The target was a bacterial SprT-like domain-containing protein.

Target sequence: MQVRMLGKRWRLRFVLNLGANRGDCDAPDRRAKEIRVAAGLRGEERLEVLIHELVHAAGWHIDESFVERFAADAARVLWRLGYRDARRSAKERR

Starting antibody Fv, numbered sequentially along each chain: VH: EVQLVESGGGLVQPGGSLRLSCAASGYTFLIDYIHWVRQAPGKGLEWVARVFPLNGETSYNQKFKGRFTLSVDNSKNTAYLQMNSLRAEDTAVYYCARGALAWWGQGTLVTVSS VL: DIQMTQSPSSLSASVGDRVTITCRSSQSIQNKFGRNLLHWYQQKPGKAPKLLIYTASRLESGVPSRFSGSGSGTDFTLTISSLQPEDFATYFCSQSLSTPNTFGQGTKVEIK

Structure prediction before any mutation:
Amino acid sequence: MQVRMLGKRWRLRFVLNLGANRGDCDAPDRRAKEIRVAAGLRGEERLEVLIHELVHAAGWHIDESFVERFAADAARVLWRLGYRDARRSAKERR
Amino acid sequence: EVQLVESGGGLVQPGGSLRLSCAASGYTFLIDYIHWVRQAPGKGLEWVARVFPLNGETSYNQKFKGRFTLSVDNSKNTAYLQMNSLRAEDTAVYYCARGALAWWGQGTLVTVSS
Amino acid sequence: DIQMTQSPSSLSASVGDRVTITCRSSQSIQNKFGRNLLHWYQQKPGKAPKLLIYTASRLESGVPSRFSGSGSGTDFTLTISSLQPEDFATYFCSQSLSTPNTFGQGTKVEIK
């Protein structure tokens, strides 16, 4: 899936094997750069990890304390408002 | 481009006070930490404090026993380090740095001497 | 506080040599996302530190490719694959997992 962060393009992937990492983001100066999220993550945690990597894509050297706190807070707000991945929500109801 | 410019260093007597400034530009000041790190002559690096400009939240190295206060003026994109009850061992170059310490200013020298 | 211990404290090497500097933390500096919050800096006399390696292994833009970083958890390595005359400097590691942020004592690299 192609995404834009502040005018730059990334390939966003949900990958089955990311080793010890729950998410990963290439440096913004790479040509074929990716944002990767562990496919096994679910619920609010999946949302939190996705937001965490999106913030790194947008602000590569932003302090990790900020990125962690923002991702946790943003995921919590969106989750409490009922935002869900539509494909996973449909699967989870079955 | 990111720029951090320290100022306010100088010679001060023991027991005195000094306020350092860090003027920041080229990034979104509110959403990233500003740190102060010092280096005594011929010595290693020592982290002093950080502030999150958006909410003013601070963390301090306990070594300084509340003698140093870090604050921000968000209208000027500037962080301040107020140093009180200065001692000879506080003599150092004081750097401000942003985020994960990726960008550093040029440093400002503080000399505490009789 | 997380203590950072570098080895060696100093070294002397010839142009073209492979140089390895180690940094060990007193506890894991890997965060809950799997990032190792370990950074490497180069400092030349009278200058501010310059970031070389971000999060253990990511080379900063404009840093020569002879520099590389590796390691995870508590054990980390900075490698200079072929030492050049301009690499005379002191190298520091740091951790940013928790406050106070802490630095290794430094490794002085001398070219002979």
């Amino acid at each position: 899936m192609q995404v834009r962060m502040l005018g730059k393009r990334w390939r966003l992937r949900f990958v089955l094997n990311l080793g010890a990492n729950r998410g990963d983001c290439d440096a913004p100066d790479r040509r074929a750069k990716e944002i990767r999220v562990a496919a096994g993550l679910r619920g609010e945690e999946r949302l939190e990890v996705l937001i965490h990597e999106l913030v790194h894509a947008a602000g590569w050297h932003i302090d990790e304390s900020f990125v962690e706190r923002f991702a946790a807070d943003a995921a919590r707000v969106l989750w409490r408002l009922g935002y869900r991945d539509a494909r996973r929500s449909a699967k989870e109801r079955r | 481009e990111v720029q951090l410019v320290e100022s306010g260093g100088g010679l001060v007597q023991p027991g005195g006070s000094l306020r350092l400034s860090c003027a920041a530009s080229g990034y979104t000041f509110l959403i990233d930490y500003i740190h102060w790190v010092r280096q005594a002559p011929g010595k290693g690096l020592e982290w002093v404090a950080r502030v999150f400009p958006l909410n003013g939240e601070t963390s301090y190295n306990q070594k300084f026993k509340g003698r140093f206060t870090l604050s921000v003026d968000n209208s000027k994109n500037t962080a301040y380090l107020q140093m009180n009850s200065l001692r000879a061992e506080d003599t150092a170059v004081y750097y401000c740095a942003r985020g994960a310490l990726a960008w550093w200013g040029q440093g400002t020298l503080v000399t505490v001497s009789s | 506080d997380i203590q950072m211990t570098q080895s060696p404290s100093s070294l002397s090497a010839s142009v073209g040599d492979r140089v390895t500097i180690t940094c060990r933390s007193s506890q894991s500096i890997q965060n809950k996302f799997g990032r190792n919050l370990l950074h490497w800096y180069q400092q030349k006399p009278g200058k501010a530190p310059k970031l070389l390696i971000y999060t253990a292994s990511r080379l900063e833009s404009g840093v020569p490719s002879r520099f590389s970083g590796s390691g995870s958890g508590t054990d980390f390595t900075l490698t200079i694959s072929s030492l050049q005359p301009e690499d005379f400097a002191t190298y520091f590691c740091s951790q940013s997992l928790s406050t106070p942020n802490t630095f290794g004592q430094g490794t002085k690299v001398e070219i002979k």

All structures and binding effects described here were predicted by computation, and none was measured.

## Step 1

Heavy Arg50Tyr and heavy Asn55Tyr were applied to the starting design. Heavy Arg50 had donated a hydrogen bond to target Ser65, while heavy Asn55 only grazed target Arg69. Predicted binding was weaker, and the starting design remained the running best. The variant could not be placed reliably on the target, so loss of the serine bond was only a possible cause.

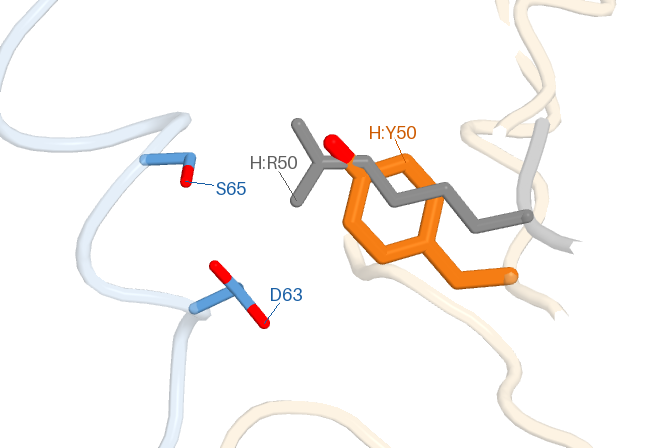
Heavy Arg50Tyr is shown with the old side chain in gray, the new one in orange, and target Asp63 and Ser65 in blue. Dashes in these pictures mark polar contacts in a single prediction; the text goes by what most predictions agree on, which may be fewer bonds.

## Step 2

This step combined heavy Arg98Thr, heavy Gly99Ala and light Arg35Ser. The two heavy residues had made little or no target contact, whereas light Arg35 formed a salt bridge with target Glu53 and both hydrogen-bonded to and lay against target His56. The calculation strongly disfavored the set, which was dropped. No dependable model of the complex emerged. Serine was probably too short to replace the arginine's contacts, but the heavy changes may also have disturbed CDR-H3.

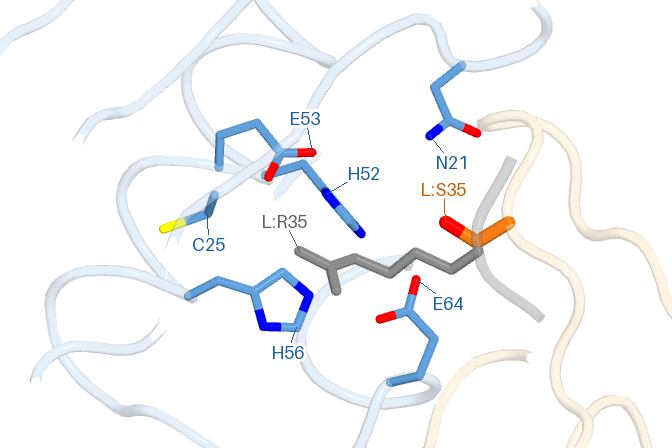
Light Arg35Ser is shown near target His52, Glu53 and His56.

## Step 3

The changes were heavy Ile31Ala, heavy Gly99Trp and light Glu60Leu. Heavy Ile31 had brushed target Ile62 and Phe66, heavy Gly99 lay just within reach of target His61 and Asp63, and light Glu60 touched and hydrogen-bonded to that histidine. The modelled interaction got weaker, and nothing was kept. The binding geometry was too uncertain to show why, although tryptophan could have crowded the glycine site and leucine cannot form glutamate's hydrogen bond.

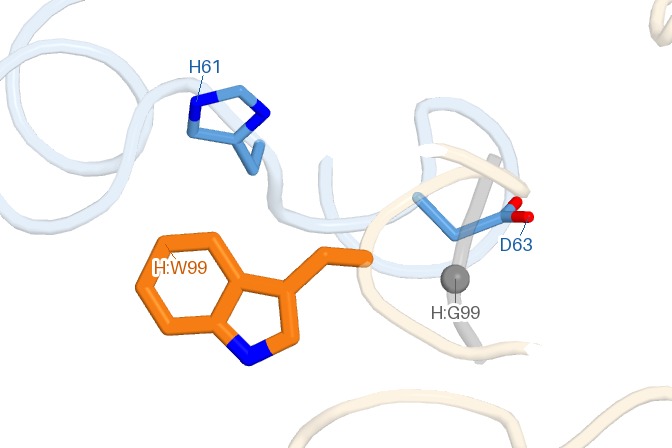
Heavy Gly99Trp appears beside target His61 and Asp63.

## Step 4

Light Asn31Thr altered a CDR-L1 residue that had hydrogen-bonded to target Glu64 and Glu68. Predicted binding was essentially unchanged, and the asparagine stayed. Threonine scarcely reached either glutamate, and several heavy-chain contacts also disappeared. The asparagine's bonds therefore seemed to add little, perhaps because water could satisfy the same groups.

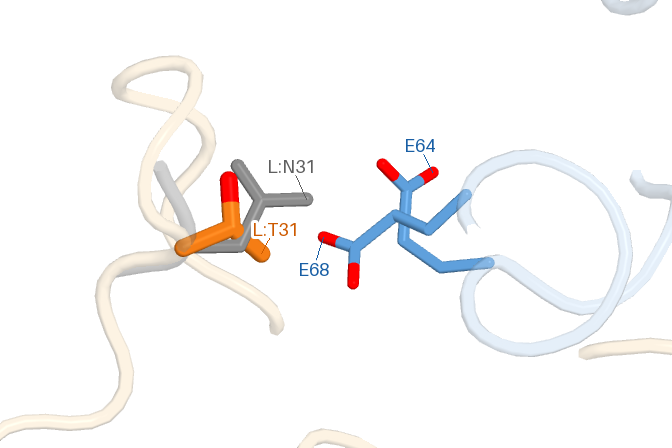
Light Asn31Thr is drawn with target Glu64 and Glu68.

## Step 5

Light Phe33Leu was paired with light Tyr54Trp. The phenylalanine had nestled among target Glu48, Val49, His52 and Glu68, with a backbone-to-backbone hydrogen bond to target Arg22. The tyrosine, a framework residue, rested on target Trp60 and His61 and bonded to the former's backbone. The pair was predicted to weaken binding and was discarded. Without a trustworthy bound structure, the loss of one ring could not be separated from the enlargement of the other.

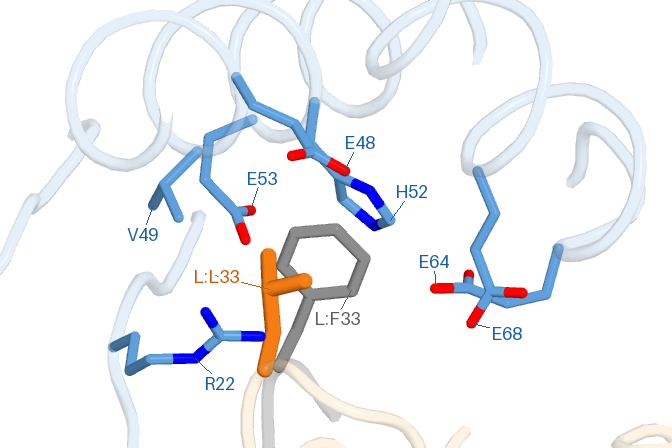
Light Phe33Leu is shown among target Arg22, Glu48, Val49, His52 and Glu68.

## Step 6

Light Phe33Tyr added a hydroxyl to the ring lying against target Glu48, Val49, His52 and Glu68. The calculation showed no clear preference, so phenylalanine was retained. Tyrosine preserved the packing and added a hydrogen bond to target Glu48, while hydrogen bonds elsewhere were lost. The site appeared to accept either ring.

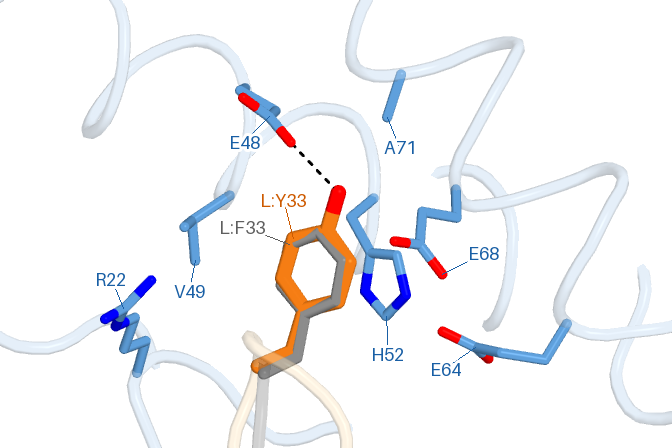
Light Phe33Tyr appears with target Glu48, Val49, His52 and Glu68.

## Step 7

Light Leu37Gln put a polar side chain where leucine had leaned on target Glu64. The modelled interaction was about as strong as before, and the running best stood. Glutamine touched the same glutamate, suggesting that this contact did not require a purely hydrophobic residue.

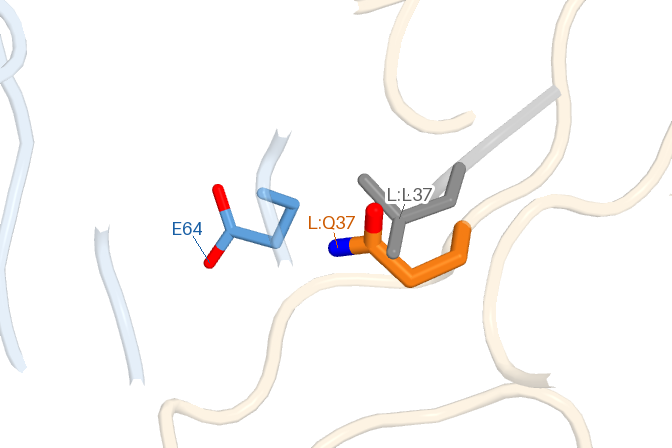
Light Leu37Gln is shown next to target Glu64.

## Step 8

Heavy Tyr33Phe, light Arg35Tyr and light Ser96Glu were introduced together. Heavy Tyr33 had contacted target Asp63, Ser65 and Phe66 and hydrogen-bonded to target Arg69. Light Arg35 engaged target Glu53 and His56, and light Ser96 had no persistent target partner. Predicted binding was much stronger, and the variant became the running best.

Light Tyr35 lay across target His52, Glu53 and His56 and hydrogen-bonded to the glutamate. Light Glu96 bonded to the backbone of target Glu64, despite approaching the similarly charged target Asp63, while heavy Phe33 kept only the contact with that aspartate. Broader packing and the new backbone bond may have helped, but no single change could be credited.

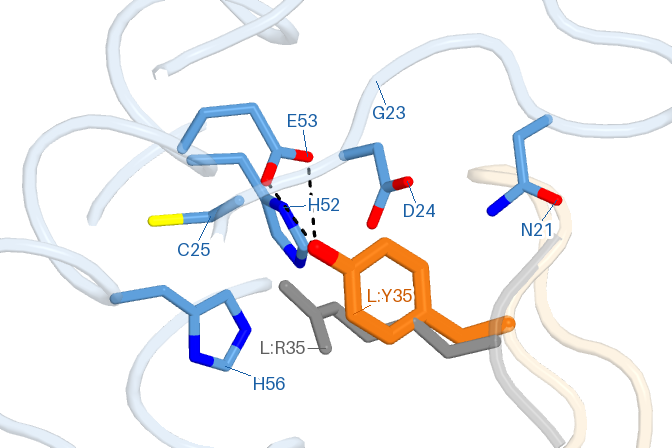
Light Arg35Tyr is drawn with target His52, Glu53 and His56.

## Step 9

The next changes were heavy Arg50Pro and heavy Gly99Lys. In the running best, heavy Arg50 formed a salt bridge with target Asp63 and a hydrogen bond with target Ser65, though it sat near the positive target Arg69. Heavy Gly99 skimmed target His61 and Asp63. The pair was disfavored by the calculation and set aside. Proline made no lasting target contact, and lysine settled against target His61 while heavy Trp103 lost its contact there. Removing the arginine's polar bonds plausibly contributed.

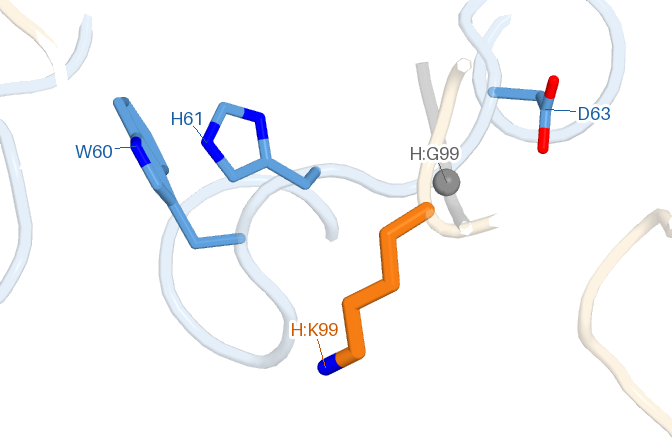
Heavy Gly99Lys appears near target Trp60, His61 and Asp63.

## Step 10

Heavy Asp32Tyr replaced a CDR-H1 carboxylate that had sat close to target Asp63. The change was predicted to strengthen binding and was carried forward. Tyrosine hydrogen-bonded to the backbone of target Trp60 and packed against target His61 and Ile62. Exchanging charge repulsion for aromatic packing and a hydrogen bond probably outweighed the losses elsewhere, which included the salt bridge from heavy Arg50.

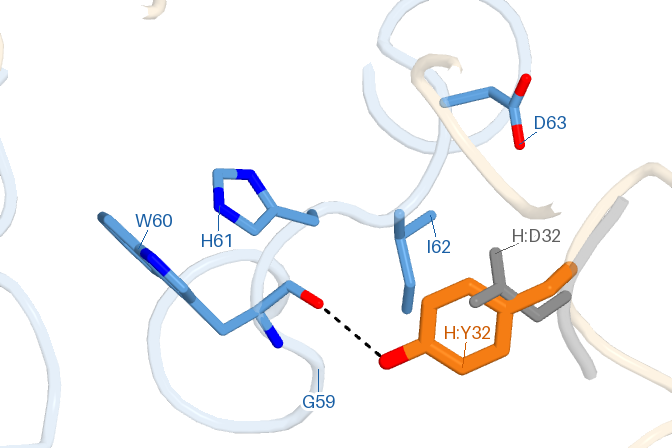
Heavy Asp32Tyr is shown along target Trp60, His61, Ile62 and Asp63.

## Step 11

Heavy Phe33Tyr, a reversion, was combined with light Glu96Leu. Heavy Phe33 had held target Asp63 through packing and a backbone hydrogen bond, and light Glu96 sat near that aspartate while bonding to the backbone of target Glu64. Predicted binding hardly moved, and neither change was adopted. Tyrosine reproduced the phenylalanine's contacts, whereas leucine gave up both the hydrogen bond and the repulsion, effects that may have cancelled.

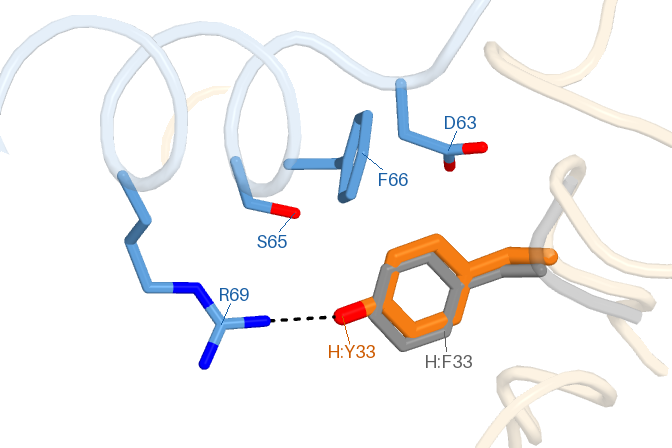
Heavy Phe33Tyr is drawn with target Asp63, Ser65, Phe66 and Arg69.

## Step 12

Heavy Phe52Leu accompanied the reversion light Tyr35Arg. Heavy Phe52 had rested on target Phe66, and light Tyr35 covered target His52, Glu53 and His56, hydrogen-bonding to the glutamate. The modelled interaction got stronger, and both changes entered the running best.

Leucine still touched target Phe66, which heavy Ile31 now also contacted, and light Arg58 gained packing with target Trp60. The restored light Arg35 touched only target His56, without its original salt bridge. A better fit around target Phe66 was one possibility, but the contacts did not clearly explain the gain.

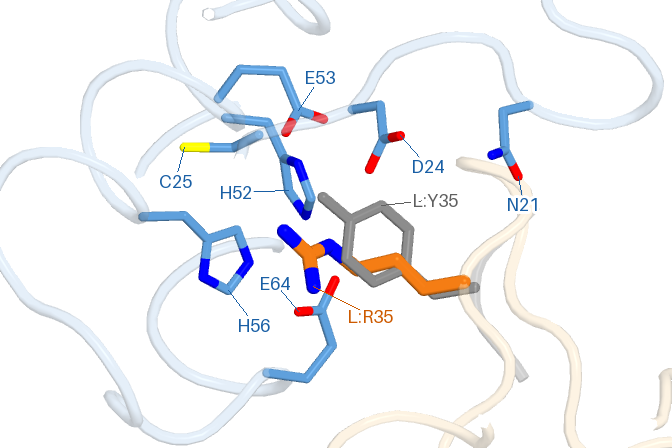
Light Tyr35Arg appears beside target His52, Glu53 and His56.

## Step 13

The light chain received Gly34Leu, Tyr54Leu and Glu60Asp. The glycine had grazed target Ala20 and Asn21, the tyrosine lay against target Trp60 and His61, and the glutamate hydrogen-bonded to that histidine. Predicted binding was much weaker, and the set was rejected. Light Leu34 reached target Ala20 and light Asp60 kept the histidine bond, but light Leu54 touched only target Trp60, and heavy Tyr32 lost its bond to that residue's backbone. A looser hold on this target loop, or strain from replacing glycine, could have been responsible.

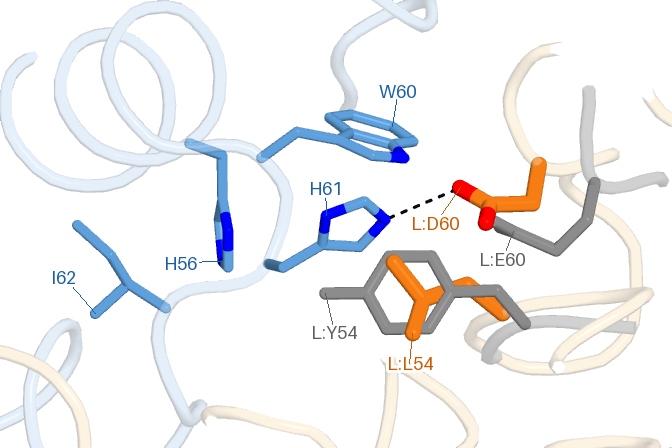
Light Tyr54Leu and Glu60Asp are shown with target His56, Trp60, His61 and Ile62.

## Step 14

Light Phe33Leu, Gly34Ala and Arg58Tyr were tested together. The phenylalanine had contacted target Glu48, Val49, His52 and Glu68, and the glycine bordered target Ala20 and Asn21. The arginine formed a salt bridge with target Asp24, bonded to the backbone of target Cys25 and leaned on target Trp60. The calculation disfavored the variant, leaving the running best in place.

Light Leu33 lost both glutamate contacts, and light Ala34 touched target Ala20. Light Tyr58 lay against target Asp26, Ala27, Arg30 and Trp60, bonding to the alanine's backbone. These additions apparently did not make up for the lost ring packing and salt bridge.

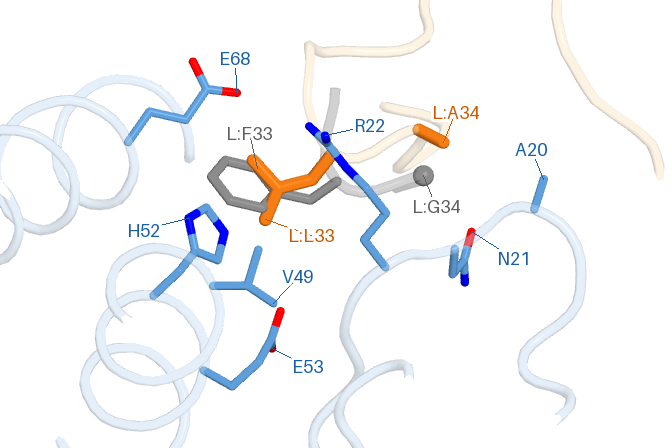
Light Phe33Leu and Gly34Ala appear near target Ala20, Arg22, Val49 and His52.

## Step 15

The heavy chain received Tyr32Phe, Phe33His and Arg50Pro. The tyrosine had bonded to the backbone of target Trp60 and touched target His61 and Ile62, the phenylalanine held target Asp63, and the arginine bonded to target Ser65. Together the changes were predicted to weaken binding, and none was kept. Heavy Phe32 retained its packing without the hydrogen bond, heavy His33 added a bond to target Asp63, and heavy Pro50 had no stable target contact. The bonds lost may have mattered more than the one gained, and proline may have distorted the backbone.

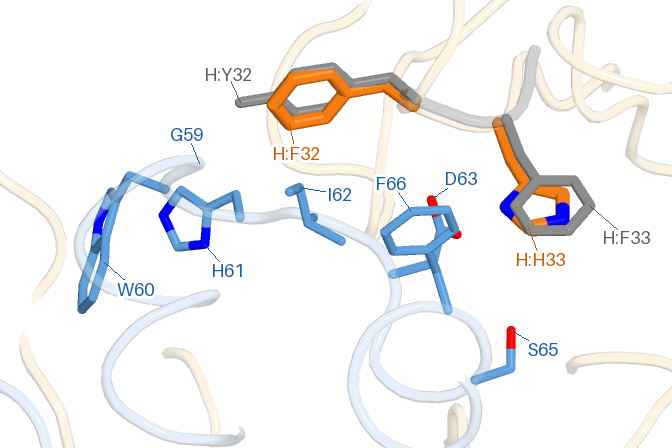
Heavy Tyr32Phe and Phe33His are drawn with target Gly59, Trp60, His61, Ile62 and Asp63.

## Step 16

This step joined heavy Leu52Gly with light Tyr54Glu and light Arg58Trp. The leucine had contacted target Phe66, the tyrosine target Trp60 and His61, and the arginine target Asp24, Cys25 and Trp60. The modelled interaction got weaker, so the running best was retained. Glycine no longer reached the target, and glutamate hydrogen-bonded to target Trp60 and His61 but stopped packing against the histidine. Tryptophan lay on target Asp26, Ala27 and Trp60. The missing salt bridge and the packing lost at the other two sites were all plausible costs.

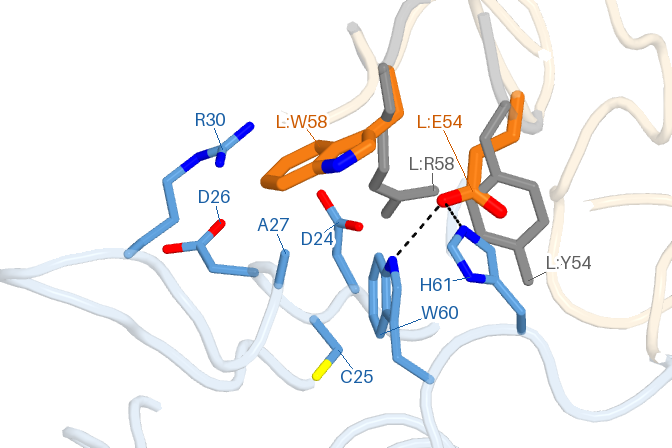
Light Arg58Trp and Tyr54Glu are shown near target Asp24, Asp26, Ala27, Trp60 and His61.

## Step 17

The changes were heavy Ile31Asn, heavy Phe33Leu and light Phe33Met. Heavy Ile31 had rested against target Ile62 and Phe66, heavy Phe33 against target Asp63, and light Phe33 among target Glu48, Val49, His52 and Glu68. Predicted binding was far weaker, and the variant was dropped. Heavy Leu33 preserved its predecessor's contacts, but heavy Asn31 only brushed its hydrophobic neighbors and light Met33 missed both glutamates. Reduced packing on both chains probably contributed, along with contacts lost by heavy Arg50, light Arg35 and light Arg58.

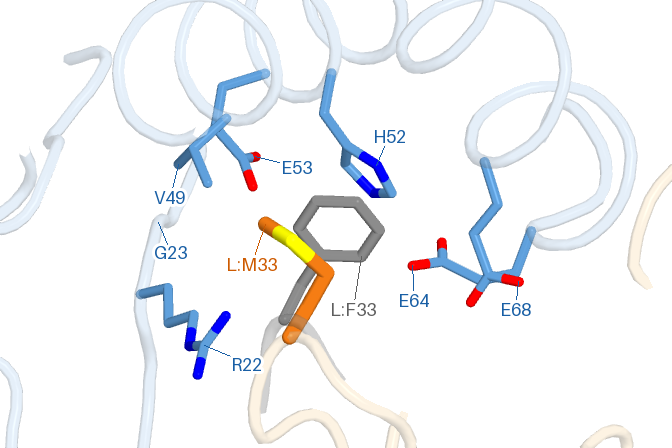
Light Phe33Met appears with target Arg22, Val49, His52 and Glu68.

## Step 18

Heavy Phe33Tyr was paired with light Phe33Ser. The heavy ring had lain on target Asp63, and the light ring on target Glu48, Val49, His52 and Glu68. The pair was disfavored by the calculation and was not adopted. Heavy Tyr33 added a hydrogen bond to target Arg69. Light Ser33 kept only the backbone bond to target Arg22, and neighboring light Lys32 lost its salt bridge with target Glu48. Since the same heavy change had been tolerated in step 11, removal of the light ring was the likelier cause.

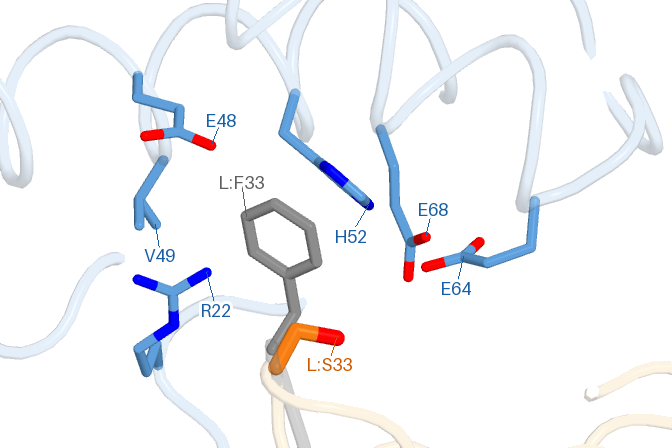
Light Phe33Ser is shown among target Arg22, Glu48, Val49, His52 and Glu68.

## Overall result

The best design came from step 12, and its predicted binding was much stronger than that of the starting design, with a confidently modelled interface. It carried heavy Asp32Tyr, Tyr33Phe and Phe52Leu, together with light Ser96Glu.

Final sequence: VH: EVQLVESGGGLVQPGGSLRLSCAASGYTFLIYFIHWVRQAPGKGLEWVARVLPLNGETSYNQKFKGRFTLSVDNSKNTAYLQMNSLRAEDTAVYYCARGALAWWGQGTLVTVSS VL: DIQMTQSPSSLSASVGDRVTITCRSSQSIQNKFGRNLLHWYQQKPGKAPKLLIYTASRLESGVPSRFSGSGSGTDFTLTISSLQPEDFATYFCSQELSTPNTFGQGTKVEIK

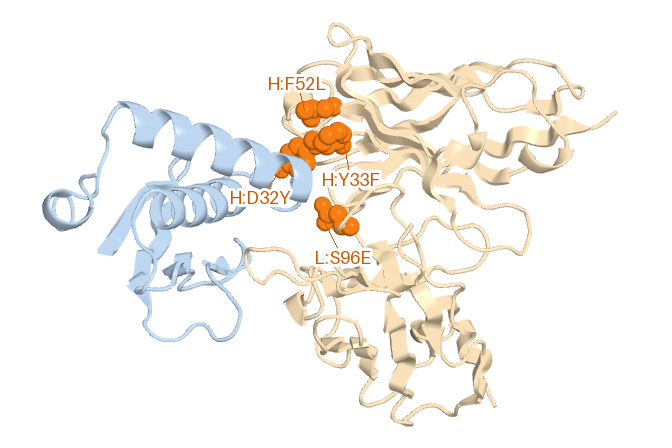
The whole final complex is shown with the target in pale blue, the binder in pale orange, and side chains that differ from the start as orange spheres.

## What the predictions favored

Around the target loop from Trp60 to Asp63, the predictions favored aromatic packing supported by hydrogen bonds. The clearest evidence was for tyrosine over aspartate at heavy position 32, the only gain traced to a single change. Light Tyr54, light Glu60, heavy Phe33, heavy His35 and the alanines of CDR-H3 also held this loop. On the adjoining helix, hydrophobic heavy Ile31 and Leu52 covered target Phe66, heavy Arg50 bonded to target Ser65, and heavy Glu57 paired with target Arg69.

Against target Glu48, Val49, His52 and Glu68, the calculation favored phenylalanine or tyrosine at light position 33. Positive side chains met the target's acids, light Lys32 at target Glu48 and light Arg58 at target Asp24. Favored designs carried a large residue, arginine or tyrosine, at light position 35 beside target His56, while light positions 31 and 37 tolerated threonine and glutamine, respectively.

Disfavored designs removed the ring at light position 33 or replaced light Gly34, Tyr54, Arg58 or Glu60, or heavy Ile31, Arg50 or Gly99. Others cut light position 35 back to serine or heavy position 52 to glycine. All of these changes came in combinations, so the predictions argued against those sets more firmly than against any one member.